Client: A loop tyrosine stands out at this site on a DUF4145 domain-containing protein from Streptomyces. What should we make of it and its neighbours?

The target: MTGTTLEVHVRALCVKHSVDIALPNGSPKKADTMNADLKKAGVYDGLRQKQITAWMDLRNKAAHGDYAEYDKAQVRLFIDGVRDFMVKYPA

The starting minibinder, 88 residues: SSRPEQIKNEVEQKLQDIADEAKQKFSGEAAKAIQIFADVALEAVEELYQDVEKSDLSEEEKEKLLAMAPEFLVNLFEEFIEAIEAGS

Folding the sequences together gives this model.
Amino acid sequence: MTGTTLEVHVRALCVKHSVDIALPNGSPKKADTMNADLKKAGVYDGLRQKQITAWMDLRNKAAHGDYAEYDKAQVRLFIDGVRDFMVKYPA
Amino acid sequence: SSRPEQIKNEVEQKLQDIADEAKQKFSGEAAKAIQIFADVALEAVEELYQDVEKSDLSEEEKEKLLAMAPEFLVNLFEEFIEAIEAGS
Repeated sequence: MTGTTLEVHVRALCVKHSVDIALPNGSPKKADTMNADLKKAGVYDGLRQKQITAWMDLRNKAAHGDYAEYDKAQVRLFIDGVRDFMVKYPA
Repeated sequence: SSRPEQIKNEVEQKLQDIADEAKQKFSGEAAKAIQIFADVALEAVEELYQDVEKSDLSEEEKEKLLAMAPEFLVNLFEEFIEAIEAGS
């Protein structure tokens, strides 16, 4: 699944800040690579990079049948955090 | 009811419909996780509505915010369900 809301926003930030969204061979960059490149370019700091990684990992846990961390508090932190990120870093 | 409230109700109904449909496909821990996500998303829509209604925004601005911001929640919920489907 490559077209998630979070990944789409991260890709749009890359375009806005002139960070490449494709590898040298023409393949699209993965979301974690774009996230790291945005931090490297100074678009946001390492704390923000780590938050975005954690949000992507939460989705990956569901894709592997791991629901142990899905409680109201964690889901709310995820929803609020993604919204705040998108508001503060508009594409 | 007001137009902002109508928009809120439509989004809430959509979230509940998505949850109900998904829970027909899944049981156990997956169904519990689906309901938790739905409950939190519904709470977030209600909170947004209350915040917007208490604001100094015009009716037009309130309608735009309530039409745009909850779509984000629907998208996240659908993505979560797709992730569960991929792991099943």

Consultant: That is the target's Tyr67, beside a hydrophobic stretch including Val75, Phe78 and Ile79, with basic Lys72, Arg76 and Arg83 nearby. The binder's second and third helices lie against this surface. All structures and binding effects here are computed, not measured. Each variant is built on the incumbent, the best design so far. Mutations are in the binder, and the residues they contact are the target's.

Client: Binder Glu79 touches Thr4 and hydrogen-bonds to Thr5, including its backbone. Is predicted binding weaker or stronger with Glu79Asp?

Consultant: Stronger, so this becomes the incumbent. Aspartate keeps the same contacts, and its shorter side chain may lose less freedom in making them.

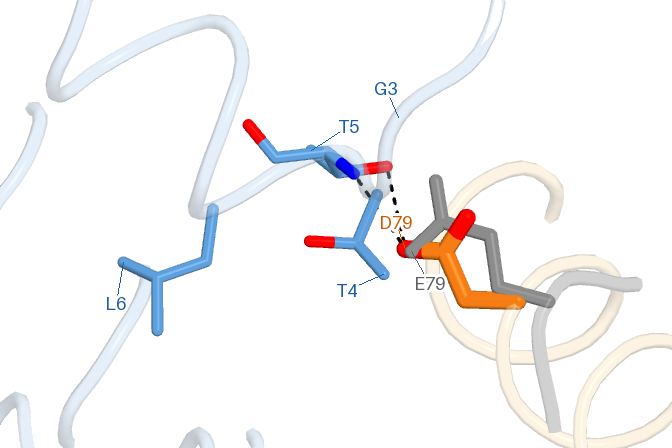
Glu79Asp beside target Thr4 and Thr5, with the old side chain gray, the new one orange and target residues blue. Throughout, dashed lines are the polar contacts of just the one model drawn; the text goes by what most predictions agree on, which may be fewer bonds.

Client: Binder Phe72 rests on Val82, Arg83 and Met86, and Ile84 on Tyr67. How should Phe72Tyr with Ile84Arg rank?

Consultant: Far below the incumbent in predicted binding. The complex cannot be placed reliably, so the new contacts are unknown. Both mutations add polarity at hydrophobic contacts, and either could be responsible.

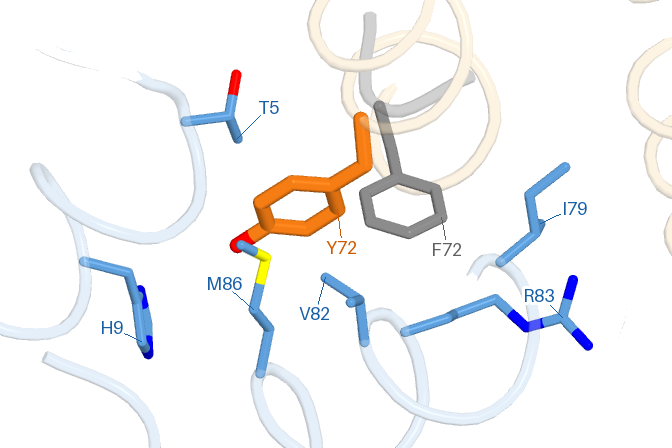
Phe72Tyr near target Val82, Arg83 and Met86.

Client: Binder Glu82 has no lasting contact. How is Glu82Ala expected to fare?

Consultant: About equally, and the incumbent stays. Alanine makes no lasting contact either.

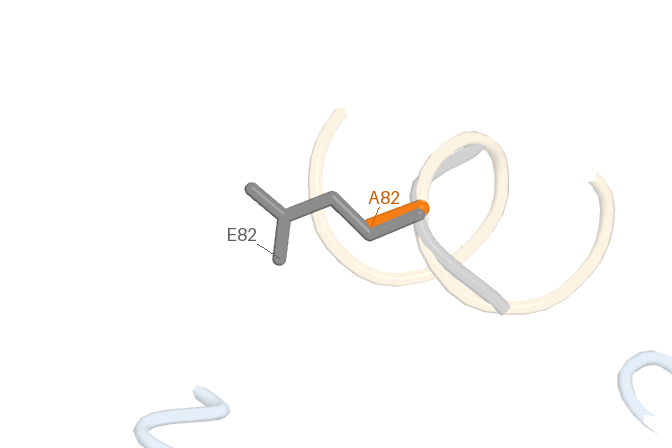
Glu82Ala, with no target residue near enough to draw.

Client: Binder Glu43 forms a salt bridge with Lys72, while Leu76 meets Thr5, Phe78 and Ile79. Weaker or stronger with Glu43Gln and Leu76Val?

Consultant: Predicted weaker. Neutral glutamine loses the bridge and only grazes Arg76, and the shorter valine misses Ile79. Either loss could matter.

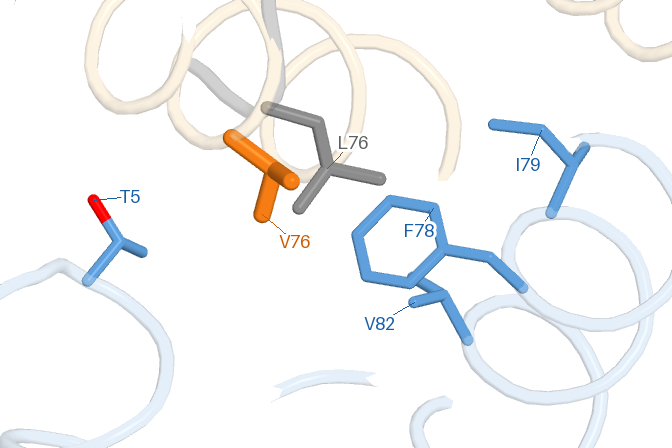
Leu76Val among target Thr5, Phe78 and Ile79.

Client: Binder Gly87 just brushes Ala63. Where does Gly87Met rank?

Consultant: Far below the incumbent, computationally. Methionine lies against Ala63, His64 and Gly65, but its bulk may crowd this helix end.

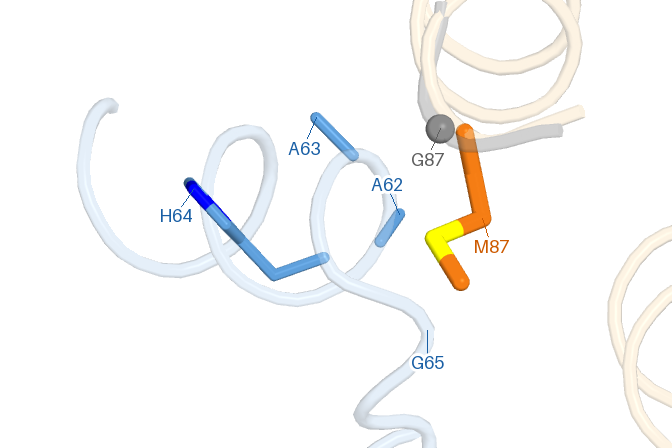
Gly87Met beside target Ala63, His64 and Gly65.

Client: Binder Glu29 and Ile84 both lean on Tyr67. How does Glu29Arg with Ile84Thr fare?

Consultant: Far worse, by prediction. Both replacements only skim Tyr67. Looser packing around the ring may outweigh the backbone hydrogen bond that appears between binder Gly87 and target Ala63.

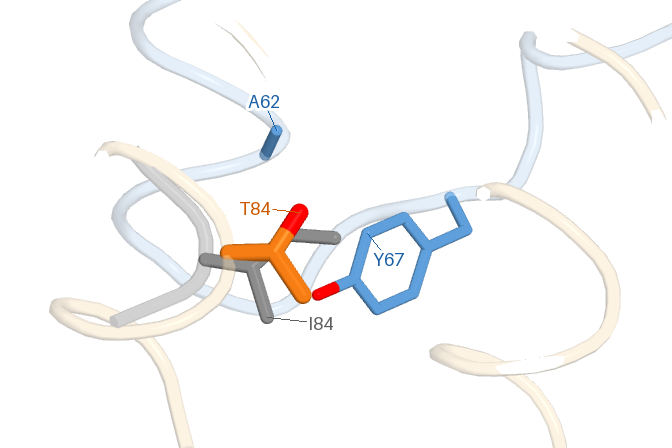
Ile84Thr near target Ala62 and Tyr67.

Client: Binder Leu48 has no stable contact, and Ile84 sits on Tyr67. Weaker or stronger with Leu48Glu and Ile84Val?

Consultant: Predicted stronger, and both carry forward. Valine keeps Tyr67, glutamate just reaches Arg83, and binder Gly87 again bonds to Ala63's backbone. Charge attraction or a better fit might help, but their shares are inseparable.

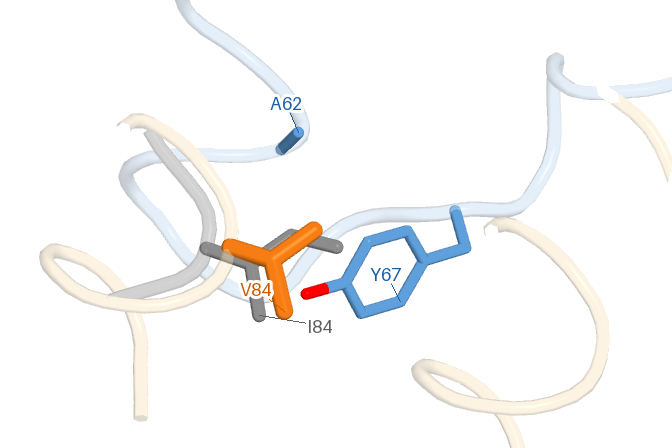
Ile84Val near target Ala62 and Tyr67.

Client: Binder Glu29 now grazes Tyr67, and Leu73 contacts Ile79. How should Glu29Ser with Leu73Ile rank?

Consultant: Level with the incumbent in the predictions, so neither is kept. Serine settles against Tyr67, while isoleucine only brushes Ile79 and Arg83. The effects may be small or may cancel.

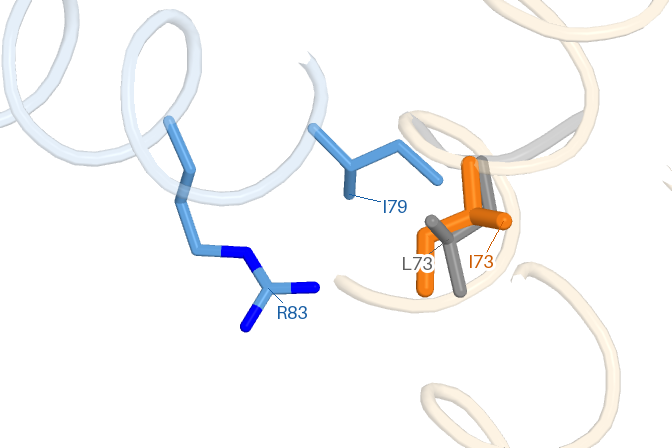
Leu73Ile near target Ile79 and Arg83.

Client: Binder Ala30 sits against Tyr67, beside Glu29's light contact. How does Glu29Val with Ala30Val fare?

Consultant: Far worse, as modelled. Both valines touch Tyr67, while binder Ala83 loses Ala62. Their branched side chains may shift the binder or strain its helix.

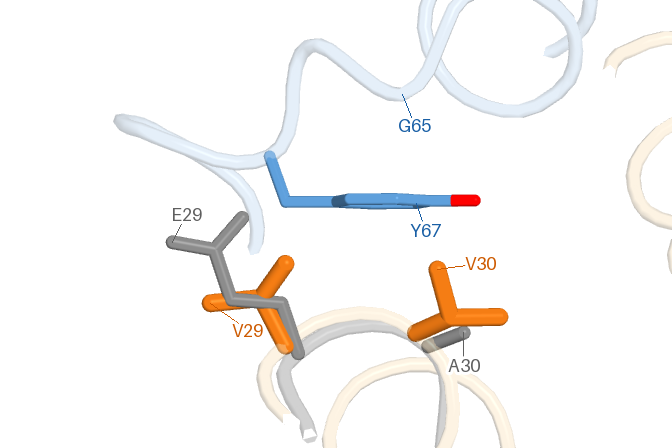
Glu29Val and Ala30Val near target Gly65 and Tyr67.

Client: Binder Phe37 covers Val75, Phe78 and Ile79. Weaker or stronger with Phe37Ile?

Consultant: Weaker, the predictions say. Isoleucine keeps Val75 and meets Tyr70, but loses Phe78 and Ile79. This patch probably needs the ring's reach.

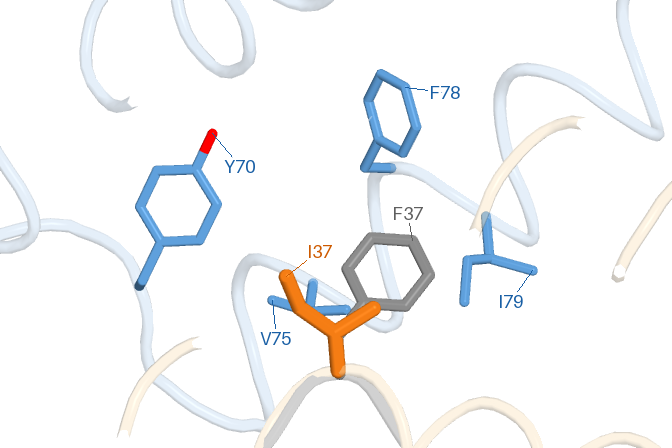
Phe37Ile among target Tyr70, Val75, Phe78 and Ile79.

Client: Binder Ala83 nestles against Arg59, Ala62 and Ala63, and Glu29 still skims Tyr67. Where does Glu29Thr with Ala83Tyr rank?

Consultant: Far below the incumbent in predicted binding. Threonine also skims Tyr67. Tyrosine trades Ala63 for Thr4, and binder Phe80 loses Ala62. Crowding by the ring is plausible, though not isolated.

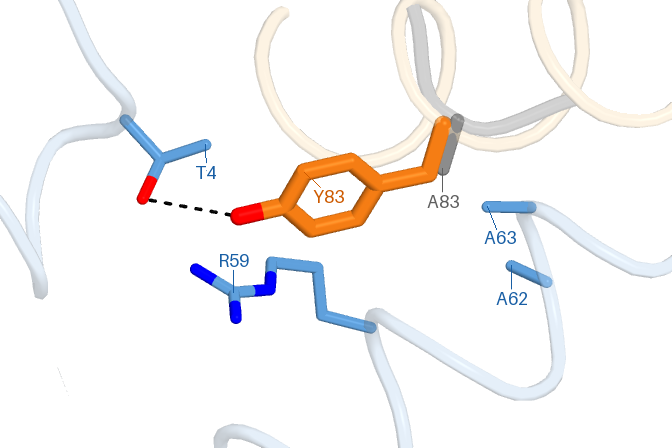
Ala83Tyr among target Thr4, Arg59, Ala62 and Ala63.

Client: Binder Gly87 has that backbone bond to Ala63. How is Gly87Ala expected to fare?

Consultant: About equally, so glycine stays. Alanine rests on Ala63 and His64 in place of the bond. There seems to be room for a methyl group, though not for methionine.

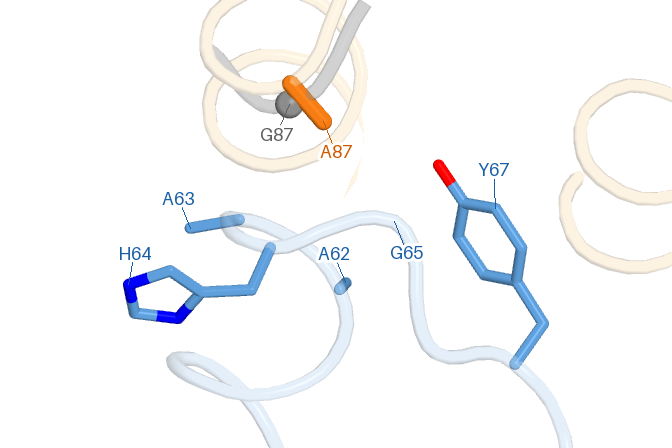
Gly87Ala beside target Ala63 and His64.

Client: Binder Val40 meets Lys72, Val75 and Arg76, and Ala83 meets Arg59, Ala62 and Ala63. Weaker or stronger with Val40Asp and Ala83Gln?

Consultant: Predicted much weaker. Aspartate loses Arg76 and puts a charge against hydrophobic Val75. Glutamine keeps alanine's partners but needs more space. Either could be costly.

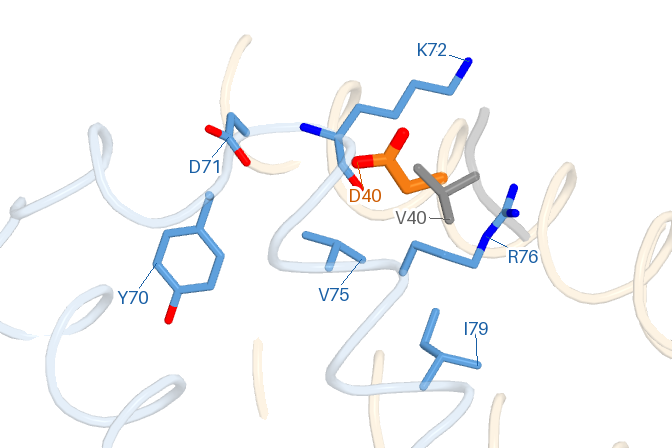
Val40Asp near target Lys72, Val75 and Arg76.

Client: Binder Ala44 grazes Arg76, close to Val40 and those same partners. How should Val40Ile with Ala44Gly rank?

Consultant: Below the incumbent, computationally. Isoleucine adds Ile79, glycine loses contact, and binder Glu43 switches from Lys72 to Arg76. Glycine may loosen the helix, or isoleucine may disturb its neighbours.

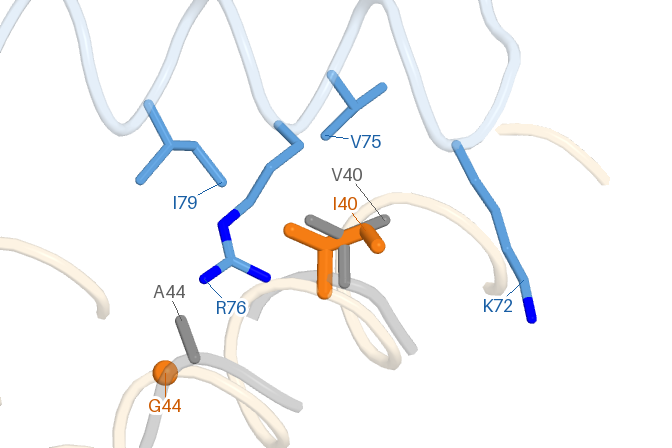
Val40Ile and Ala44Gly near target Lys72, Val75, Arg76 and Ile79.

Client: Binder Asp79 touches Thr4 and Thr5 and hydrogen-bonds to the latter. How does Asp79Asn fare?

Consultant: Worse, by prediction. The hydrogen bonds survive, but packing against Thr5 goes. A charged carboxylate probably accepts those bonds better than a neutral amide.

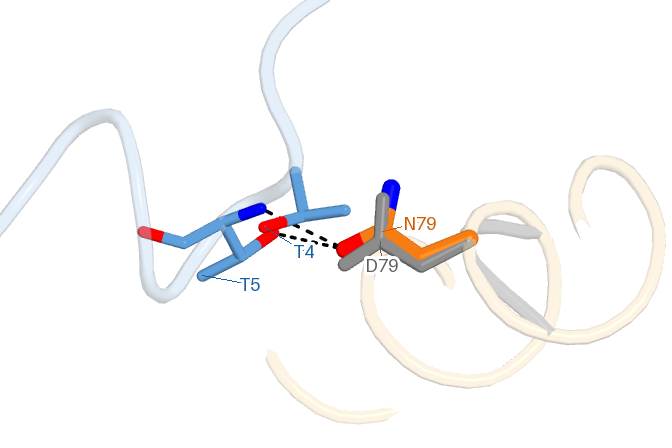
Asp79Asn beside target Thr4 and Thr5.

Client: Binder Ala33 lies against Tyr67. Weaker or stronger with Ala33Gly?

Consultant: Predicted much weaker. The contact disappears. Removing the methyl group probably leaves a gap and makes the helix less stable.

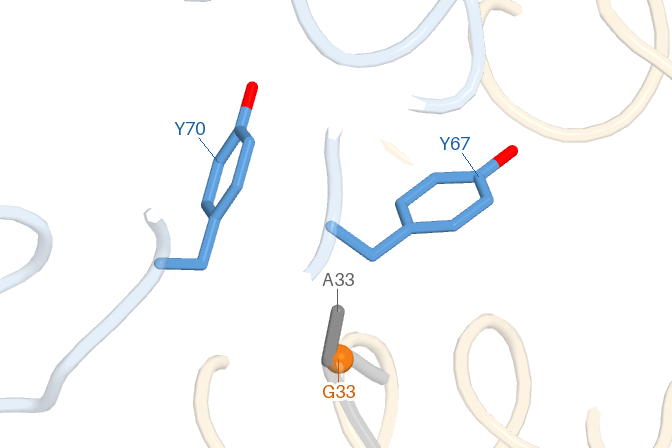
Ala33Gly near target Tyr67 and Tyr70.

Client: And from that same alanine on Tyr67, where does Ala33Met rank?

Consultant: Below the incumbent in the predictions. Methionine touches Tyr67 and Tyr70, but binder Ile36 loses Asp71. Taken with glycine, this suggests a space sized for alanine.

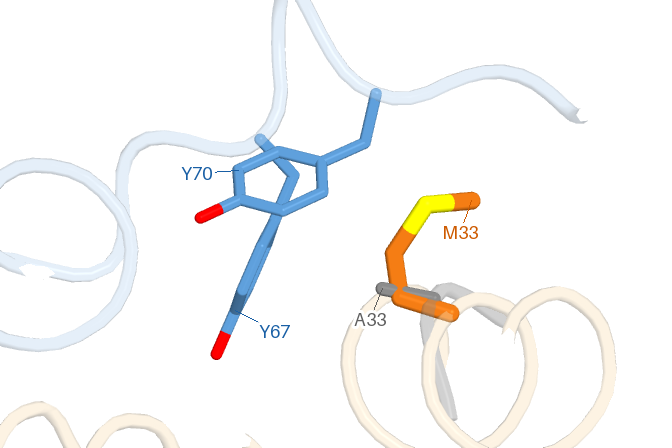
Ala33Met near target Tyr67 and Tyr70.

Client: Binder Ala44 brushes Arg76, and Pro70 has no lasting contact. How does Ala44Glu with Pro70Val fare?

Consultant: Better, as modelled, and both are kept. Glutamate forms salt bridges with Arg76 and Arg83, despite the like charge of target Asp80 nearby. Valine makes no lasting contact, but replacing proline may steady its helix, so the bridges cannot take sole credit.

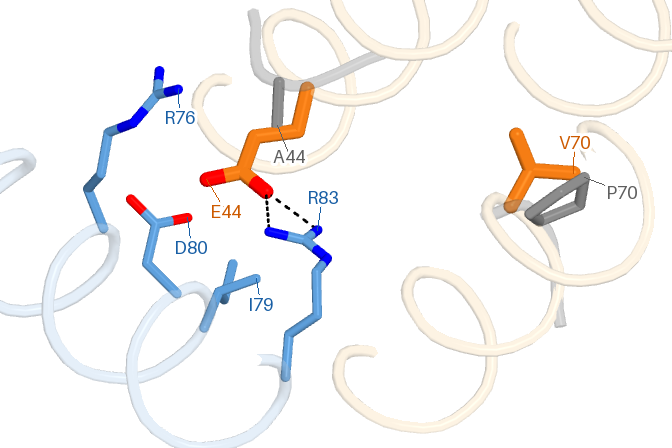
Ala44Glu and Pro70Val, with target Arg76, Asp80 and Arg83.

Client: Which design is best overall?

Consultant: That last variant, carrying Ala44Glu, Leu48Glu, Pro70Val, Glu79Asp and Ile84Val. Its predicted binding is far better than the starting design's, with a confidently modelled interface.

Its sequence: SSRPEQIKNEVEQKLQDIADEAKQKFSGEAAKAIQIFADVALEEVEEEYQDVEKSDLSEEEKEKLLAMAVEFLVNLFEDFIEAVEAGS

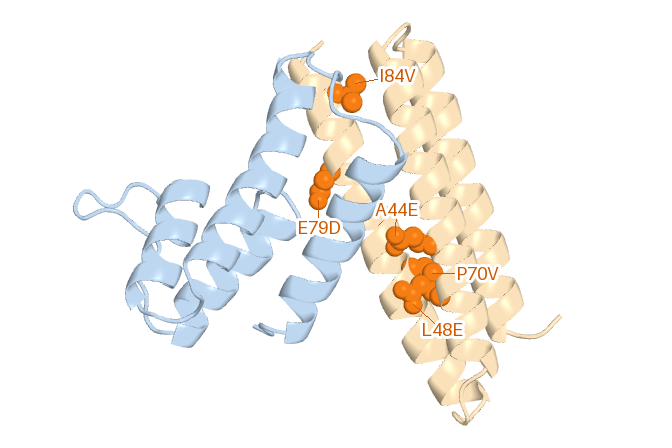
The final complex, target pale blue and binder pale orange, with side chains that differ from the start as orange spheres.

Client: What does this target want from a binder?

Consultant: The predictions favor a hydrophobic centre, with binder Phe37 and Val40 over target Val75 and Ile79, supported by binder Phe72, Leu76 and Phe80. Around target Tyr67 they favor compact nonpolar side chains: binder Ala30, Ala33 and Val84. Against the target's Ala62 and Ala63, binder positions 83 and 87 appear best kept small.

They also favor acids: binder Asp79 at target Thr5, and glutamates at binder positions 43, 44, 47 and 48 facing target Lys72, Arg76 and Arg83. Preferences drawn from paired mutations are less certain. Avoid bulk in the tight spots, glycine at binder position 33, polar groups in the hydrophobic contacts, and neutralizing the acids that engage the target.